# Design review: a nanobody against a ribonuclease P protein

## The target and the starting design

The target is the protein component of ribonuclease P from an unclassified Elusimicrobiota bacterium, and the binder is a nanobody. Structures and outcomes here are all computed, so every effect on binding is a prediction.

Target: MKKFSFPGSARLRGRKIFEFVFDKGTKVSTRDLVMWFCLPGSETAADTRPASRGSGGRTAEMGLVVSKKTGGAVRRNRLKRLMREAFRLSKAALTDGTRIIVYPKAGCGIKNLSDARNAMNAVWARAKIKKC

Starting design: QVQLVESGGGLVQAGDSLRLSCAASGRTSRIHAMGWFRQAPGKERERVASILWVEDTTDYADSVKGRFTISRDNAKRTLYLQMNTLKPEDTAVYYCAADTFLGDTYWGQGTQVTVSS

Backbone model:
């Protein structure tokens, strides 16, 4: 009873756009994170929301995958909260319409919001996806 | 929509080595973990070794630690199992498996490894 699961397995639930990002996106890694990303205009199923915000298009969106190898439920939930808050505070730096999936590595040292923001900035710089 | 094909099984003597291969094809970018499982006659299928594809984190069953090594070649989307110092109790059908970020699990058809004393 039990052990067909892989140790450390992790699952992403969600929109078909994140399936597209896994299938067609670009993968990059840093010390703490793995990230997949797609720049705008690469989706096949258009989300054609009306223009609703002055000068803007759609803001960047993030999917987040946290492996059981990062720790127990308390640690994983805290890491999820930190990464989501870091993204919320920083996503304006990404080109509108960018989609990312972020995967914190099992041994990452992210303990607080500053660490999470630094880790995200590092992988975004490696990927060269910030606005100029 | 991932296909897995194993190869490299066979009949060997105790103390010998074998290397198993598992070629993955299809939507392989969705794979987050792969591994080797085995099933001996009359026994339940058991995990032998696994690797988190994304970050190269490995895990081994106690019975094979120090003797077996799991590895991969990302360019070829191929998983390997190097089996050294084989023992008769390692005799089994060996299966490659892949788990995806979307919750799907895929299995190969298996390859027989027989270790005679």
């Amino acid at each position: 009873m039990k052990k067909f699961s892989f140790p450390g397995s992790a699952r992403l639930r969600g929109r078909k756009i994140f399936e597209f990002v896994f299938d067609k996106g670009t993968k990059v890694s840093t010390r703490d994170l793995v990230m997949w990303f797609c720049l705008p205009g690469s989706e096949t199923a258009a989300d054609t929301r009306p223009a609703s915000r002055g000068s803007g298009g759609r803001t960047a969106e993030m999917g987040l995958v946290v492996s059981k190898k990062t720790g127990g439920a308390v640690r994983r939930n805290r890491l999820k909260r930190l990464m989501r808050e870091a993204f919320r505070l920083s996503k304006a730096a990404l080109t509108d319409g960018t989609r990312i999936i972020v995967y914190p590595k099992a041994g990452c040292g992210i303990k607080n919001l500053s660490d999470a923001r630094n880790a995200m900035n590092a992988v975004w710089a490696r990927a060269k996806i910030k606005k100029c | 929509q991932v296909q897995l094909v194993e190869s490299g099984g066979g009949l060997v003597q105790a103390g010998d080595s074998l290397r198993l291969s598992c070629a993955a094809s299809g939507r392989t970018s969705r794979i987050h973990a792969m591994g080797w499982f085995r099933q001996a006659p009359g026994k339940e299928r058991e995990r032998v070794a696994s690797i988190l594809w994304v970050e190269d984190t490995t895990d081994y069953a106690d019975s094979v630690k120090g003797r077996f090594t799991i590895s991969r070649d990302n360019a070829k989307r191929t998983l390997y199992l190097q089996m050294n110092t084989l023992k008769p109790e390692d005799t089994a059908v060996y299966y490659c498996a892949a788990d995806t970020f979307l919750g799907d699990t895929y299995w190969g058809q298996g390859t027989q490894v027989t270790v005679s004393s």

Residues are numbered sequentially along each chain, without an antibody numbering scheme.

The binder's CDR3 sets Phe101 among target Phe22, Trp36, Val65 and Tyr103, with Leu102 against target Glu19 and Asp99 paired with target Arg11. In CDR1, Arg27 and Arg30 form salt bridges with target Asp23, while Ser29 and His32 hydrogen-bond to the target backbone. CDR2 places Val54 and Glu55 around target Tyr103. The target's N-terminal stretch lies across the binder, with its Phe6 against binder Ala33, Phe37, Ser50 and Asp99.

## CDR2 and the aromatic patch

Step 1, Ser50Pro, is predicted to diminish binding sharply. Binder Ser50 in CDR2 rests against target Phe6, and the variant has no reliable docked position. Proline removes a backbone hydrogen-bond donor and may distort the start of the loop. The starting design remains the current lead.

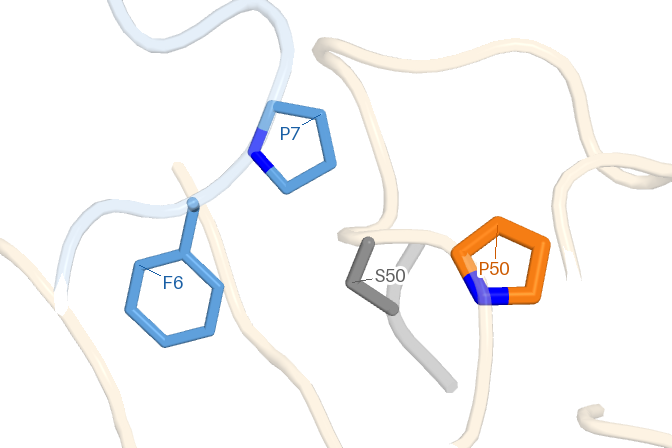
Ser50Pro is laid onto the earlier design's pose near target Phe6 and Pro7, with the old side chain gray, the new one orange and target residues blue. Dashes in these pictures mark polar contacts in a single prediction; the text follows the consensus of the predictions, so the two can differ.

Step 2 combines Gly35Val, Asp59Met and Phe101Val, and is expected to hurt greatly. In the current lead, binder Gly35 grazes target Phe6, Asp59 meets target Pro7, and Phe101 occupies the aromatic patch. No dependable complex emerges. Valine could underfill that patch, but any of these mutations may be responsible, and none is kept.

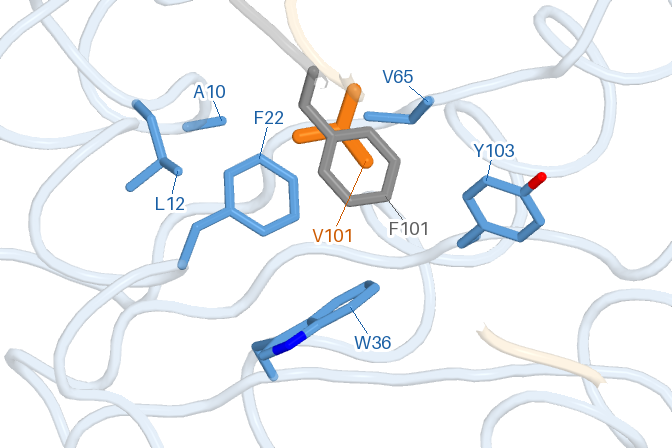
Phe101Val is shown with target Ala10, Leu12, Phe22, Trp36, Val65 and Tyr103.

Step 3, Val54Arg, is computed to be strongly unfavorable and is dropped. Binder Val54 lies on target strand residues Val34, Trp36 and Tyr103, whereas the arginine variant cannot be placed with confidence. A long, charged side chain probably suits this hydrophobic surface poorly, especially with target Lys27 nearby.

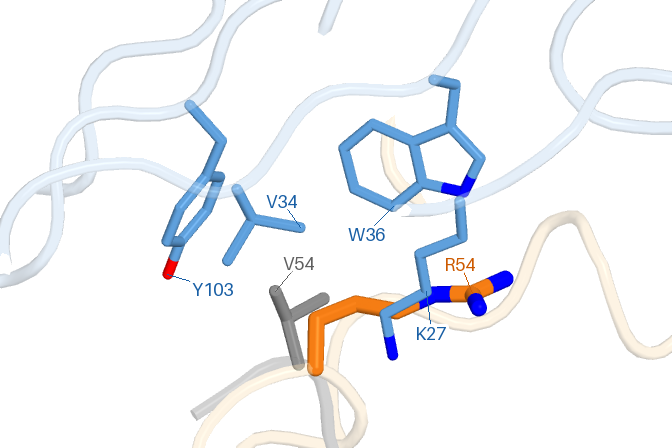
Val54Arg is laid onto the earlier design's pose beside target Lys27, Val34, Trp36 and Tyr103.

## The CDR3 loop and its neighbors

In step 4, Leu102Val is expected to hurt, so leucine stays. Binder Leu102 leans on target Glu19, and with valine the binding arrangement becomes uncertain. Branching close to the backbone may constrain the loop next to Phe101.

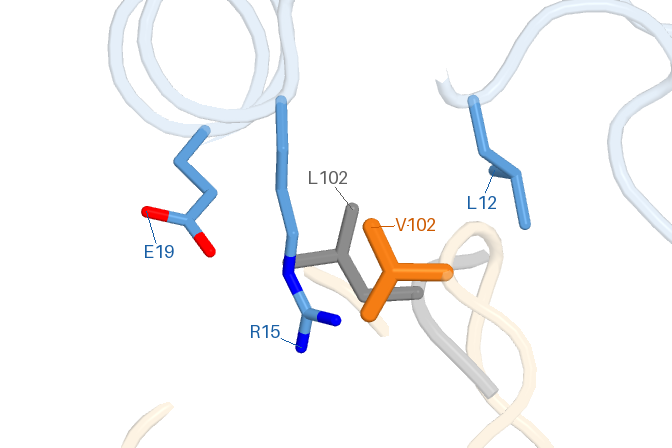
Leu102Val is shown near target Leu12, Arg15 and Glu19.

Step 5, Leu102Ala, leaves predicted binding about the same and is not adopted. Alanine gives up target Glu19 and only brushes target Arg11. Elsewhere, binder Glu55 reaches target Lys105 and binder Asp99 hydrogen-bonds to target Ser9, while binder Asp59 leaves target Pro7. Since alanine is tolerated, lost bulk alone is unlikely to explain the valine result.

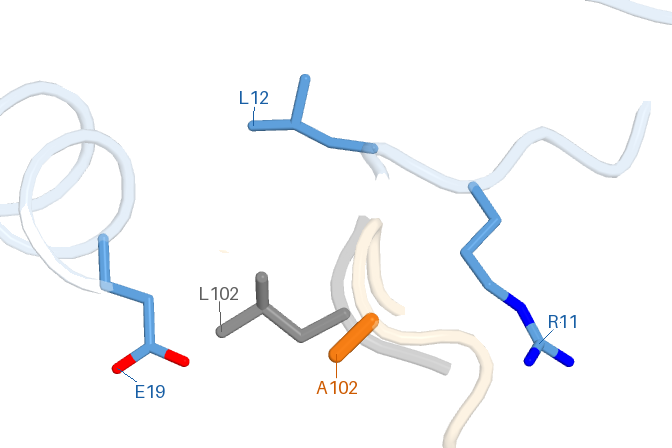
Leu102Ala is shown near target Arg11, Leu12 and Glu19.

Step 6 makes Leu52Gly, Val54Ser and Phe101Leu together, and a large loss of binding is predicted. Binder Leu52 touches target Gly8 and Lys69, while Val54 and Phe101 share target Trp36 and Tyr103. The variant finds no convincing fit and is set aside. Trimming so much hydrophobic surface is a plausible cause, though the individual effects cannot be separated.

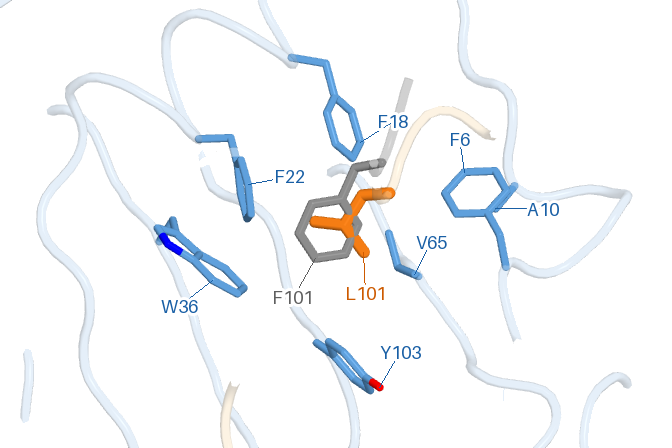
Phe101Leu is shown among target Phe6, Ala10, Phe18, Phe22, Trp36, Val65 and Tyr103.

## CDR1 and the flanks of CDR3

Step 7, Ser29Ile, is computed to be unfavorable and is not retained. Binder Ser29 in CDR1 hydrogen-bonds to the backbone of target Phe22. Isoleucine is bulkier and lacks the hydroxyl, which may be why its complex is poorly defined.

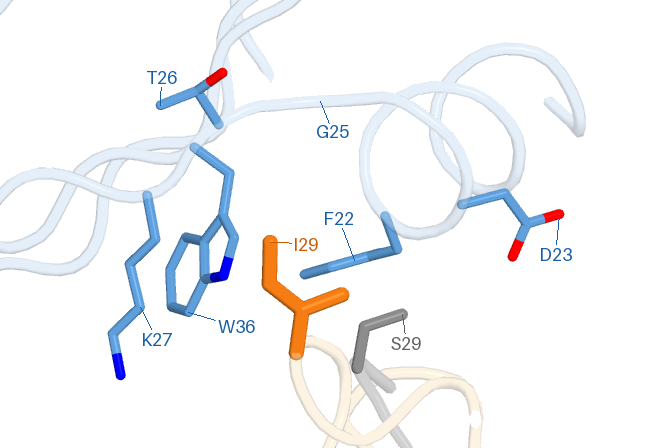
Ser29Ile is shown with target Phe22, Asp23, Gly25, Thr26, Lys27 and Trp36.

Step 8, Ala33Thr, is predicted to boost binding and becomes the current lead. Binder Ala33 touches target Phe6, but threonine holds no lasting contact, and the pose shifts. Binder His32 leaves target Ser9 and Ala10 to lie against and hydrogen-bond with target Tyr103, while binder Glu55 gains target Lys105. The benefit appears to come from this reseating toward the target's strands.

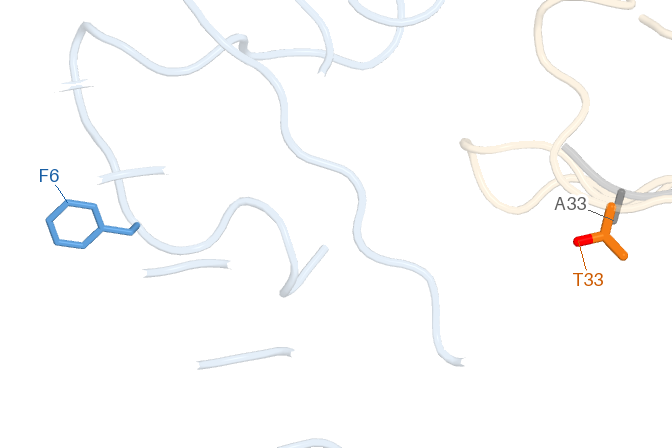
Ala33Thr is shown beside target Phe6.

With Asp104Glu in step 9, predicted binding diminishes, and aspartate is kept. In the current lead, binder Asp104 in CDR3 forms a salt bridge with target Arg15, which glutamate only skims. The charge is unchanged, so the extra methylene probably misplaces the carboxylate.

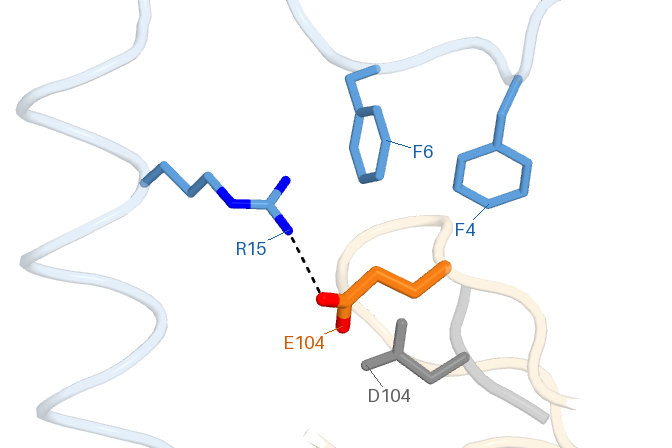
Asp104Glu is shown with target Phe4, Phe6 and Arg15.

Step 10, Asp99Glu, is expected to help and joins Ala33Thr in the current lead. By now binder Asp99 has no persistent target partner, and glutamate finds none either. Binder Leu102 even loses a contact with target Phe22, so the contacts do not explain the gain.

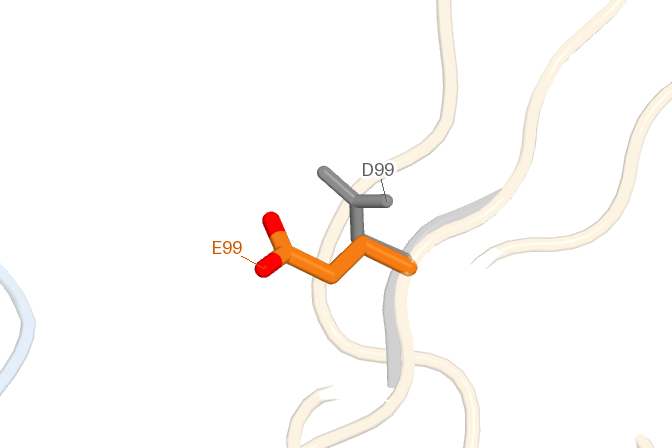
Asp99Glu is shown with no target residue close enough to be drawn.

## The helical face around Glu19 and Asp23

Step 11 brings Arg27His, Ser29Glu and His32Val, a combination computed to be highly unfavorable. In the current lead, binder Arg27 pairs with target Asp23, Ser29 hydrogen-bonds to Asp23 and the Phe22 backbone, and His32 engages target Tyr103. The variant lacks a credible pose and is discarded. Removing positive charge and adding an acid near Asp23 could both contribute, but no mutation is isolated.

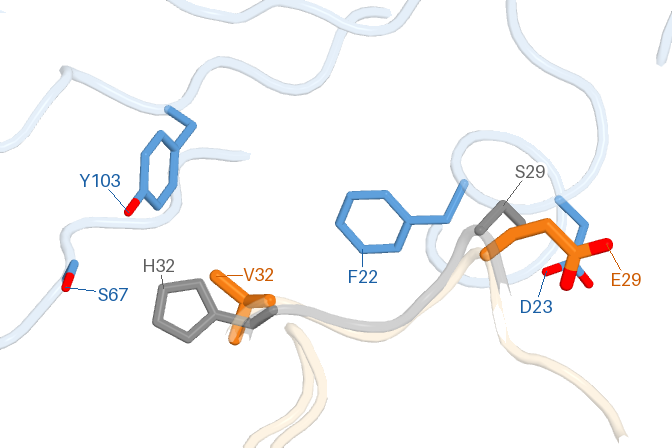
Ser29Glu and His32Val are shown with target Phe22, Asp23, Ser67 and Tyr103.

Step 12, Arg30Ser, is predicted to diminish binding, so arginine stays. Binder Arg30 forms salt bridges with target Glu19 and Asp23, whereas serine merely touches target Phe22. Binder Leu102 regains Phe22, and binder Val54 loses target Val34. The missing charge pairing is the likeliest cost.

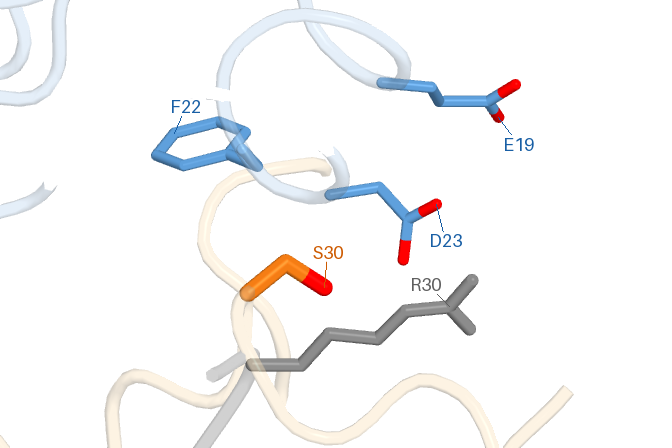
Arg30Ser is shown facing target Glu19, Phe22 and Asp23.

In step 13, Ser29Pro, Phe101Trp and Leu102Met are together expected to hurt severely, and none is carried forward. They replace the binder's hydrogen-bonding serine, its ring in the aromatic patch, and the leucine now lying along target Arg15, Phe18 and Glu19. No trustworthy pose results. Proline may bend CDR1 and tryptophan may crowd the patch, but the cause is unresolved.

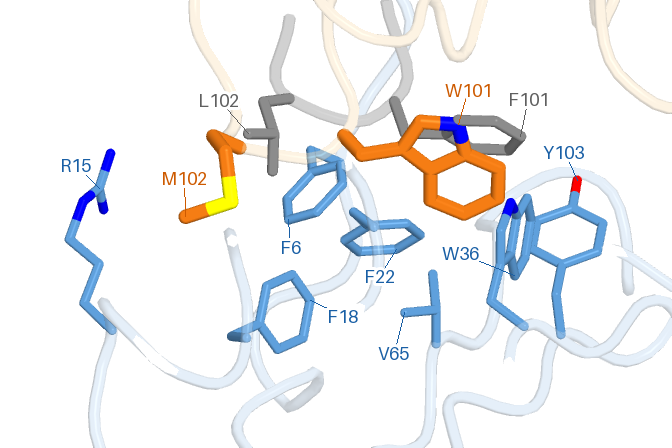
Phe101Trp and Leu102Met are shown with target Phe6, Arg15, Phe18, Phe22, Trp36, Val65 and Tyr103.

## The rim of the interface

Step 14 combines His32Gln, Leu52Ser and Thr57Ser, and is computed to be favorable, so all three enter the current lead. Binder Gln32 gives up histidine's hydrogen bond to target Tyr103 and only grazes that residue and target Ser67. In CDR2, Ser52 releases target Lys69, which Ser57 now lightly touches. Binder Leu102 gains target Phe22, while Val54 loses target Val34 and Glu55 no longer lies against the Tyr103 ring. These contacts offer no clear explanation, and no single mutation can take the credit.

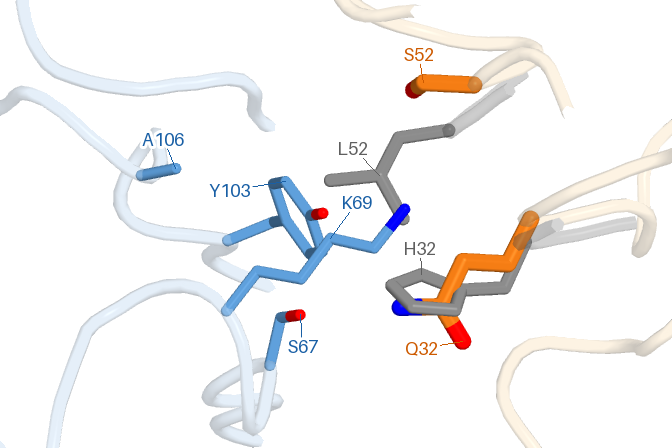
His32Gln and Leu52Ser are shown with target Ser67, Lys69, Tyr103 and Ala106.

Step 15, with Arg30Ser, Ser52Leu and Trp53Val, is predicted to diminish binding and is not kept. Binder Ser30 again trades the salt bridges for a contact with target Phe22. Leu52 recovers target Lys69, and position 53 has no stable target contact either way. Binder Arg27 switches from target Asp23 to Glu19, Glu55 returns to the Tyr103 ring, and Leu102 leaves Phe22. The result is consistent with step 12, although the other mutations may contribute.

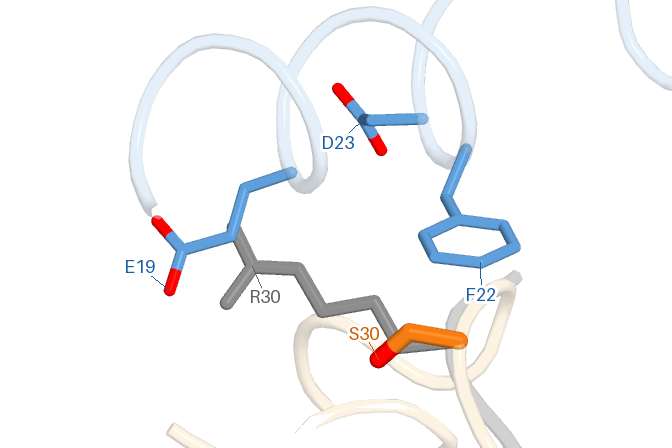
Arg30Ser is shown near target Glu19, Phe22 and Asp23.

Step 16, Leu102Arg, is expected to hurt substantially and is rejected. Binder Leu102 now nestles among target Arg15, Phe18, Glu19 and Phe22, and the arginine variant does not dock reliably. Although Glu19 offers an opposite charge, the nearby rings and Arg15 probably make this a poor home for a long cation.

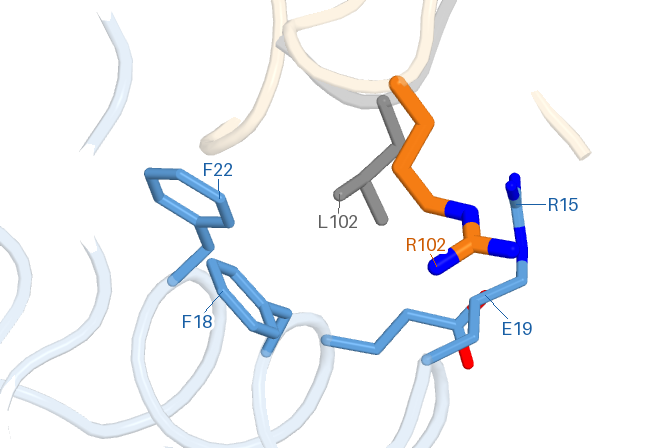
Leu102Arg is laid onto the earlier design's pose among target Arg15, Phe18, Glu19 and Phe22.

## The whole complex

The best design is the lead from step 14, carrying His32Gln, Ala33Thr, Leu52Ser, Thr57Ser and Asp99Glu. It is predicted to bind far better than the start, with moderate confidence in the modeled interface. None of the mutated residues makes a firm target contact, which suggests they act through loop shape or seating.

Final design: QVQLVESGGGLVQAGDSLRLSCAASGRTSRIQTMGWFRQAPGKERERVASISWVEDSTDYADSVKGRFTISRDNAKRTLYLQMNTLKPEDTAVYYCAAETFLGDTYWGQGTQVTVSS

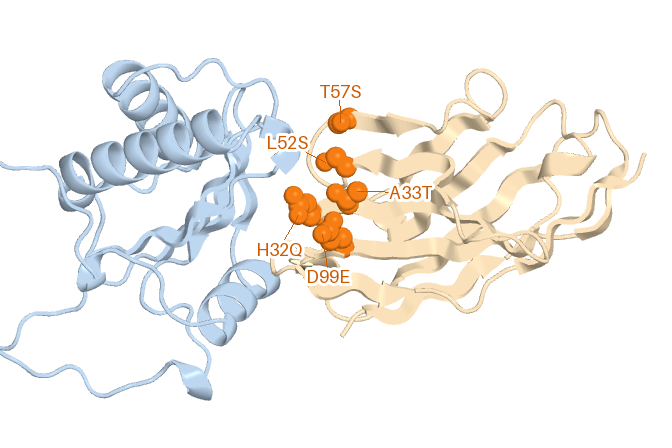
The whole final complex is shown with the target pale blue, the binder pale orange and the side chains that differ from the start as orange spheres.

## What this target wants

The predictions favor hydrophobic cover for target Phe22, Trp36 and Tyr103, supplied by binder Phe101 and Val54. Phe101 is changed only in combinations, so the case for it is less direct. Beside this patch, binder Glu55, never varied, hydrogen-bonds to target Tyr103 and the Ala106 backbone.

On the helical face, they favor arginine at binder position 30 for target Glu19 and Asp23, supported by Arg27, and a small hydrogen-bonding serine at 29. Target Arg15 is better matched by aspartate than glutamate at binder position 104. Leucine suits binder position 102, though alanine is tolerated in the starting design. Away from the main contacts, the models prefer Thr33, Glu99 and, as a set, Gln32, Ser52 and Ser57.

The changes they advise against are arginine at binder positions 54 or 102, proline at 50, valine at 102, isoleucine at 29, and giving up the Arg30 salt bridges.